The target is the ATP-dependent Clp protease adaptor ClpS from Leptospira ilyithenensis.

Target sequence: MNQNPSEKTIIEDETEESSQNVYFSKVILFNDLINDFGHVEDCLMKICFKSKKEAKKIALEAHNNGKAICFIGSSEECETVAEKLSAEHLTVSINN

Starting minibinder: QESPDELVARLRRFLGDLSPSEERMFLRMRENMARFLAKNPDKYEELRDSAARFTANAFPDDPELAERGAEFLRAILRQLKREQ

All structures and effects on binding described here were computed, and none was measured.

## Variant 1: N32A/R35N

N32A/R35N, on the binder's second helix, was predicted to weaken binding greatly relative to the starting design, the first reference. Binder N32 had hydrogen-bonded to target T91 and the backbone of H89 while touching I34, and binder R35 had both bonded to and rested against H89. The variant could not be placed reliably on ClpS. Shortening both side chains probably loosened the hold on the H89 loop.

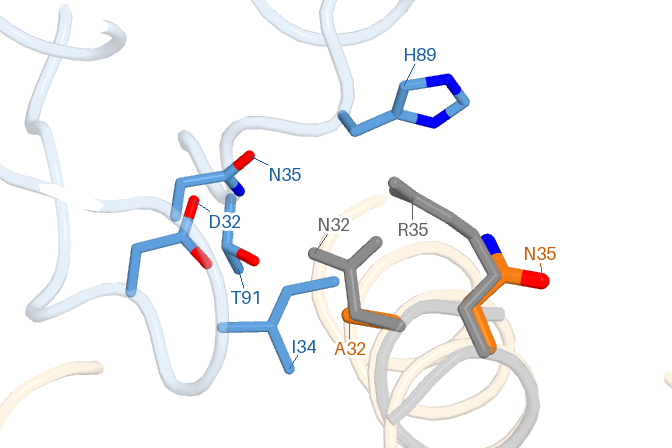
N32A/R35N overlaid on the reference pose near target I34, H89 and T91, with old side chains gray, new ones orange and target residues blue. Only one of the repeated predictions is pictured each time, with dashes for its possible hydrogen bonds; only those that persist from model to model count as bonds in the text.

## Variant 2: S21I/M25L

The predicted effect of S21I/M25L was strongly negative. In helix 2, S21 had hydrogen-bonded to the backbone of target I94, and M25 had lain across target F30, V92 and S93. No dependable complex emerged. Isoleucine has no hydroxyl for that bond, and branched leucine may fit the strand surface less well than flexible methionine, so either could have been responsible.

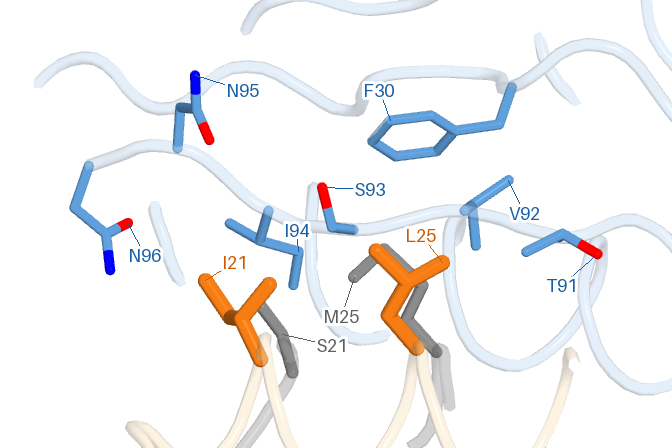
S21I/M25L superimposed on the reference pose, beside target F30, V92, S93 and I94.

## Variant 3: R28K/A58N

R28K/A58N was expected to be a much weaker binder. R28, in helix 2, had hydrogen-bonded to target S86 and H89 and leaned on H89 and T91, while A58, in helix 3, had touched target F30. The variant's position was too uncertain to read new contacts. Lysine keeps the charge but offers fewer bonding directions, and asparagine puts a larger, polar group against an aromatic ring.

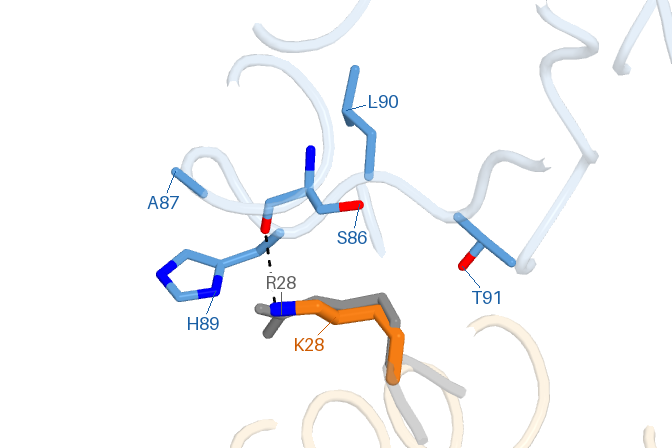
R28K with target S86, H89 and T91.

## Variant 4: F54M

F54M alone was computed to be highly unfavorable. The ring of F54, in helix 3, had packed against target F30 and T91, and with methionine the model found no convincing binding arrangement. Since both residues are hydrophobic, the flat, rigid shape of phenylalanine seemed to matter.

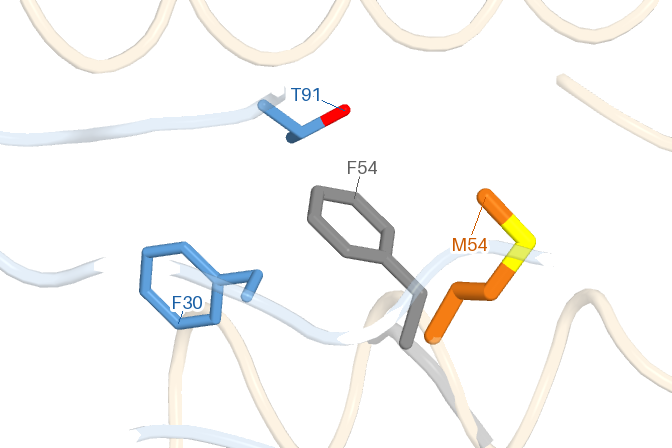
F54M next to target F30 and T91.

## Variant 5: F54Y

With F54Y, the design was far less likely to bind, by the model. Tyrosine kept the ring that had met target F30 and T91, yet the complex was again poorly defined. The only addition was a hydroxyl, which suggests that this site had little room for extra length or polarity.

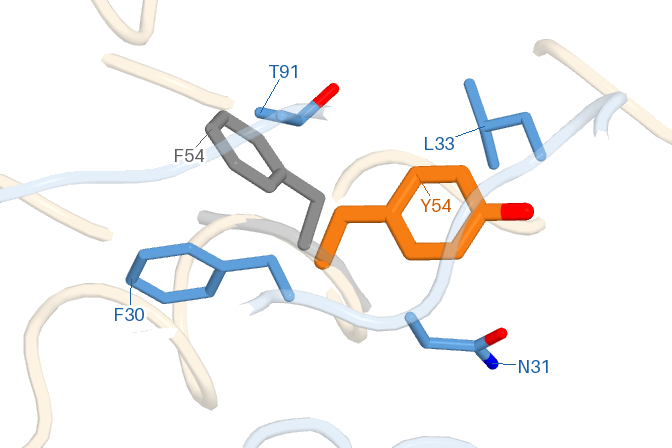
F54Y laid over the reference pose among target F30, N31, L33 and T91.

## Variant 6: S21A/R35E

S21A/R35E was predicted to weaken binding sharply. Alanine removed the hydroxyl available to the backbone of target I94, and glutamate replaced the arginine lying against target H89. No trustworthy pose remained. A negative charge may also be unwelcome on this rather acidic target, but the two mutations were not separated.

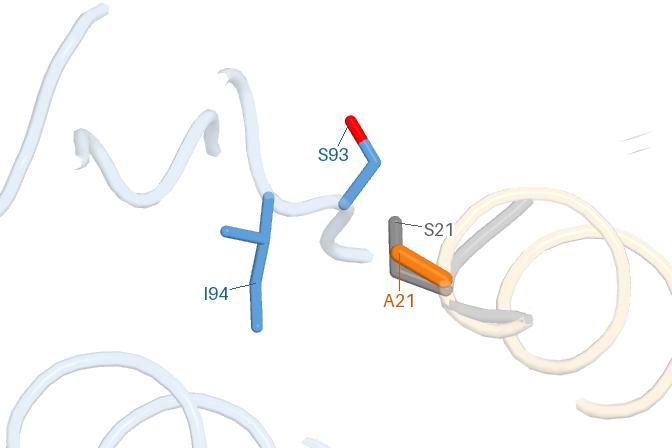
S21A placed on the reference pose by target S93 and I94.

## Variant 7: R28M

The predicted effect of R28M was large and negative. Methionine still packed against target S86 and T91, but it gave up arginine's hydrogen bonds to S86 and H89, along with the packing on H89. A purely nonpolar side chain apparently suited this polar end of a target helix poorly.

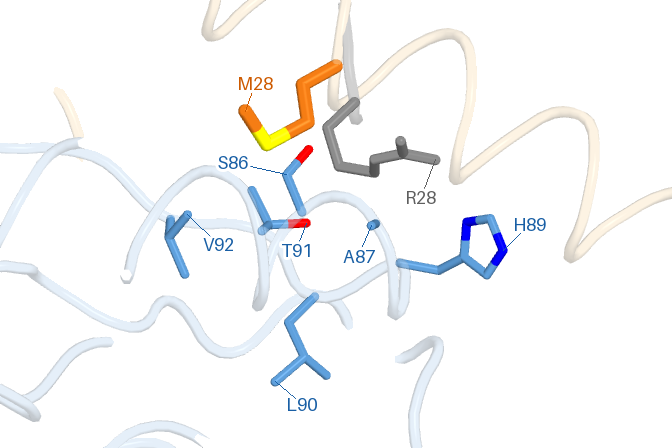
R28M facing target S86, H89 and T91.

## Variant 8: R28Q/M33Y

R28Q/M33Y was predicted to strengthen binding, and it became the reference. Q28 rested against target S86 and H89 without arginine's hydrogen bonds, so those bonds were dispensable in this combination. Further along helix 2, M33 had made no lasting target contact, whereas Y33 reached target I34. Binder M29 also picked up target T91, while M25 lost S93.

Tyrosine's ring plausibly extended the hydrophobic contact, and glutamine kept position 28 polar. Neither mutation was tested alone, so the gain belongs to the pair.

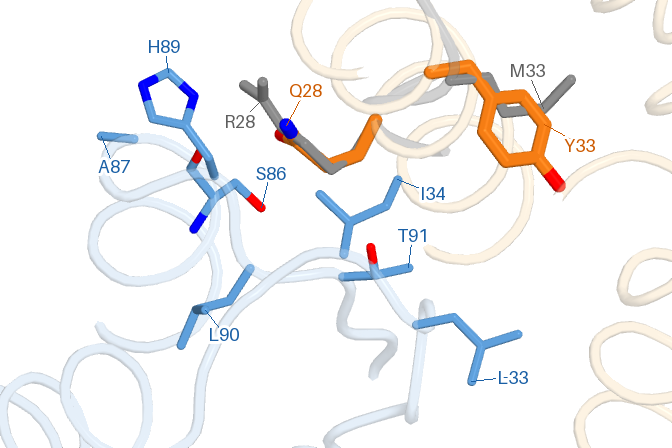
R28Q/M33Y with target L33, I34, S86 and H89.

## Variant 9: A51M

A51M was computed to be favorable and was carried into the reference. Neither alanine nor methionine at this helix 3 position touched ClpS consistently. Elsewhere, binder Y33 gained a hydrogen bond to the backbone of target D32, and M25 gained packing on T91. Binder M29 lost contact with D32, and N32 lost its bonds to D32 and T91.

These mixed changes do not clearly explain the gain. The larger side chain may have adjusted how the binder's helices sat together.

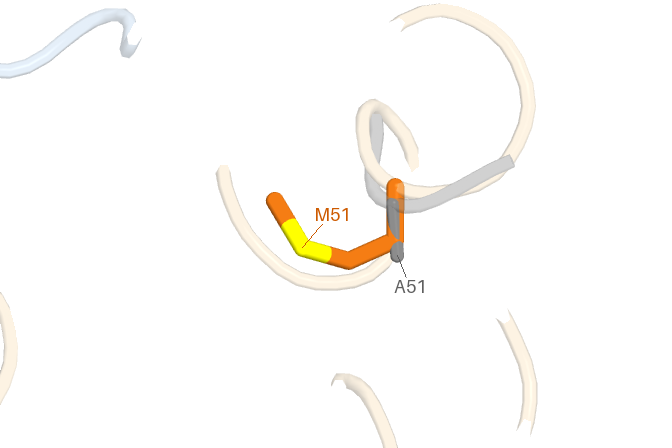
A51M, with no target residue near enough to be drawn.

## Variant 10: M25E/L47F

M25E/L47F was expected to be a far weaker binder than the new reference. M25 had covered target F30, T91 and V92, while L47, in helix 3, had only grazed target D32, L33 and I34. The model could not settle on a complex. Burying a carboxylate against F30 would probably be costly, though the bulkier F47 may also have interfered.

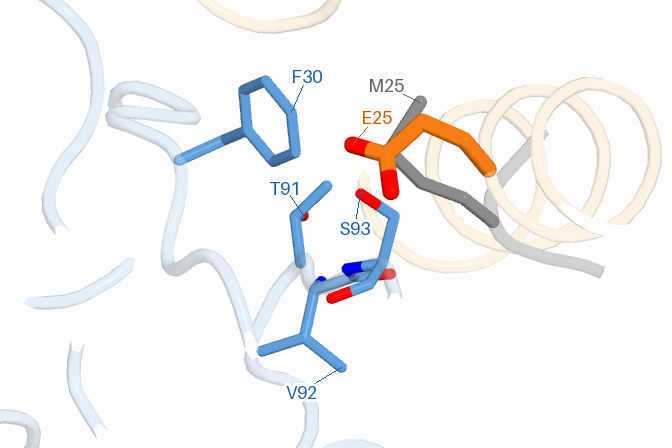
M25E overlaid on the reference pose against target F30, T91, V92 and S93.

## Variant 11: F54Y/N57D

F54Y/N57D, both in helix 3, was computed to be very unfavorable. Y54 left target F30 and T91 for the N31–L33 loop, where it hydrogen-bonded to the L33 backbone. D57 still touched target G66, but the backbone bond to K67 disappeared. Binder S21 also lost target I94, and M25 lost V92.

New contacts from binder Q28, N32 and L47 did not compensate. Together with variant 5, this suggested that tyrosine could not fill phenylalanine's place, even when it found a hydrogen bond nearby.

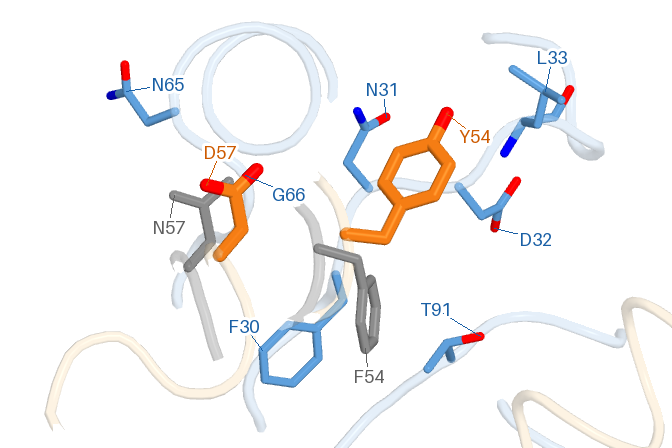
F54Y/N57D with target F30, N31, D32, L33, G66 and T91.

## Variant 12: S50F/N57E

By the model, S50F/N57E made binding much less likely. In helix 3, S50 had touched only target L33, whereas F50 spread over N31, D32 and L33. E57 preserved both the contact with target G66 and the backbone bond to K67. Binder Y33 lost its bond to target D32, and the packing of Q28, N32 and F36 was reshuffled.

The ring may have crowded the loop, or the added negative charge may have hurt. Broader contact at position 50 was not enough to help.

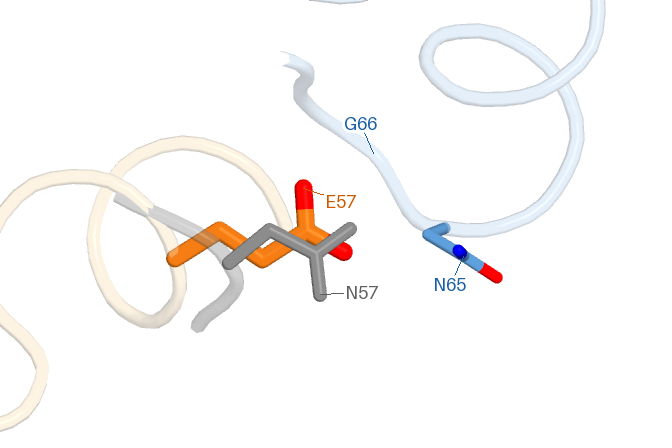
N57E beside target N65 and G66.

## Variant 13: M29Y

M29Y was predicted to weaken binding substantially. Tyrosine packed on target T91 just as methionine had, but other contacts changed. The salt bridge from binder R24 to target E79 was lost, as were M25's contact with V92 and Y33's bond to D32. Binder N32, L47 and F54 gained contacts with target T91, L33 and D32, respectively. A rigid ring in the middle of helix 2 probably disturbed the fit on both sides.

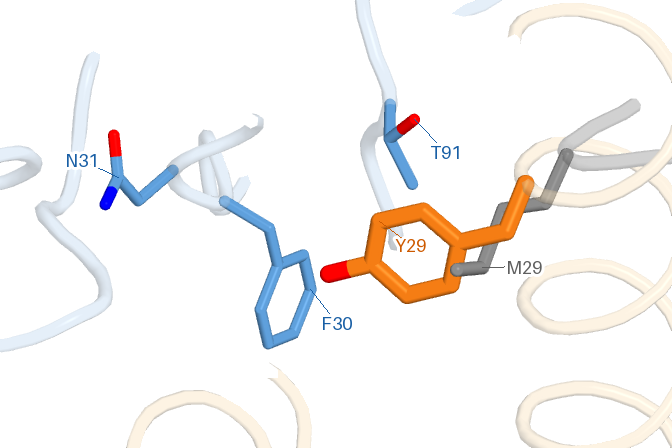
M29Y near target F30, N31 and T91.

## Variant 14: R35A/A58P

For R35A/A58P, the predicted effect was heavily negative. A35 no longer reached target H89, losing arginine's hydrogen bond and packing. P58 still touched target F30, but the binder shifted: F54 lost T91, N57 lost G66, and Y33 lost its bond to D32. Proline lacks the backbone NH that helices rely on, so distortion of helix 3 may have compounded the loss at H89.

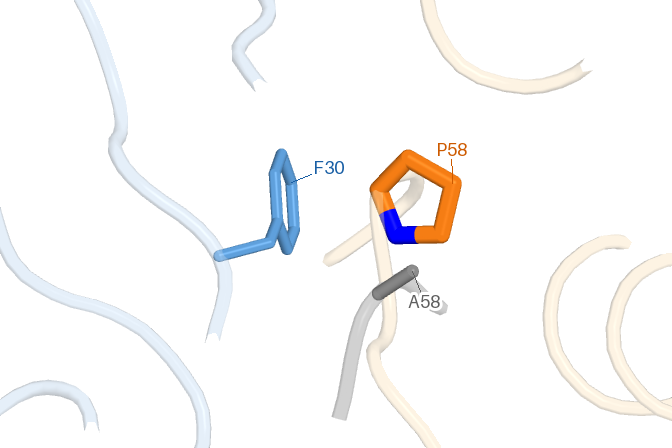
A58P against target F30.

## Variant 15: E23R/T55G

E23R/T55G was expected to be a stronger binder and took over as the reference. Neither position 23 in helix 2 nor position 55 in helix 3 had a persistent target contact, before or after. The only interface change was that binder Q28 stopped packing on target S86, so the contacts leave the gain unexplained. A more positive charge might suit acidic ClpS, or glycine might let the helices settle differently.

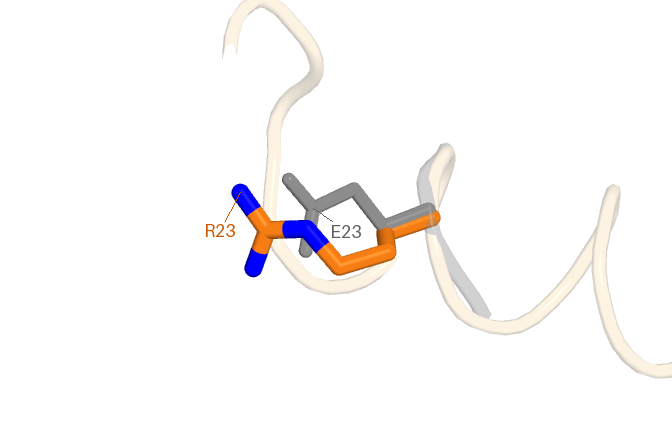
E23R, with no target residue close enough to appear.

## Variant 16: M25W/N32Q

M25W/N32Q was computed to be strongly unfavorable. M25 had spanned target F30, T91, V92 and S93, and binder N32 had packed on target H89 and hydrogen-bonded to both its side chain and backbone. No reliable placement was found for the variant. Tryptophan may have been too large for the strand surface, and glutamine's extra carbon may have carried the amide past its partners.

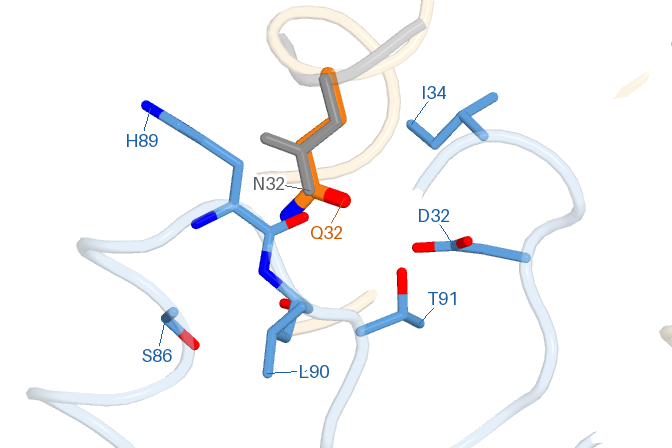
N32Q superimposed on the reference pose near target D32, I34, H89 and T91.

## Variant 17: M25S/Q28T

M25S/Q28T was predicted to weaken binding by a wide margin. S25 lost target F30 and only brushed T91, V92 and S93. T28 packed on target T91, whereas Q28 had lightly touched S86 and H89. Binder R24, M29 and N57 gained packing, but N32 lost a hydrogen bond to target H89 and Y33 lost its bond to D32. Serine was probably too small to replace methionine, although threonine, which favors helices less than glutamine, may have contributed.

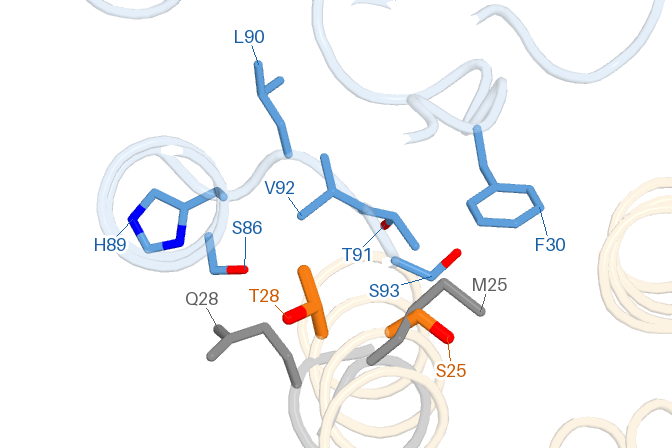
M25S/Q28T with target F30, S86, H89, T91, V92 and S93.

## The resulting design

The best design was variant 15, which carried E23R/R28Q/M33Y/A51M/T55G. It was expected to be a much stronger binder than the start, and its interface was modelled with confidence.

Final sequence: QESPDELVARLRRFLGDLSPSERRMFLQMRENYARFLAKNPDKYEELRDSMARFGANAFPDDPELAERGAEFLRAILRQLKREQ

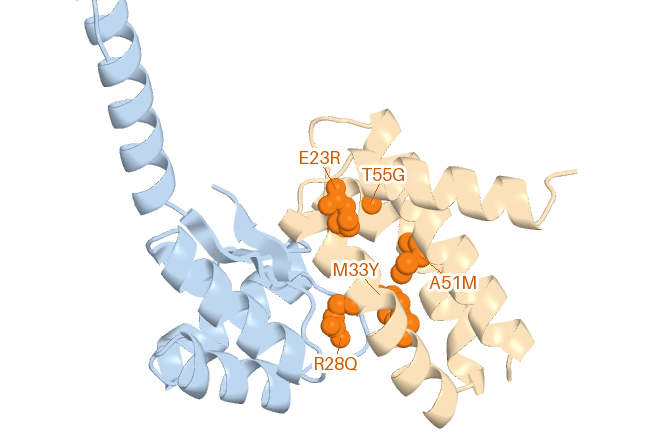
The whole final complex, with the target pale blue, the binder pale orange and side chains that differ from the start as orange spheres.

## What ClpS wants from a binder

The predictions favored a closely fitted nonpolar center over target F30 and T91–S93, supplied by binder M25, M29, F54 and A58. The evidence was clearest for phenylalanine at 54 and methionine at 29, where single mutations were very unfavorable. Methionine also looked best at 25, and alanine at 58, though their replacements were only tested in pairs.

Around that center, the favored designs kept polar anchors: binder S21 on the backbone of target I94, R24 paired with E79, N32 and R35 on H89, and N57 by G66 and K67. The target's D32–I34 loop was met by binder Y33, F36, L47 and a small S50, with Y33 providing both packing and a backbone hydrogen bond. Position 28 accepted glutamine alongside Y33 and ended up contributing little direct contact.

The model disfavored variants that added bulk at 25, 29 or 50, shortened the side chains holding target H89, introduced acidic residues at the interface, or put proline in helix 3, though most of these changes came with a second mutation. It favored A51M and E23R/T55G without any steady target contact from those residues, so positions outside the interface are worth exploring while the central side chains stay in place.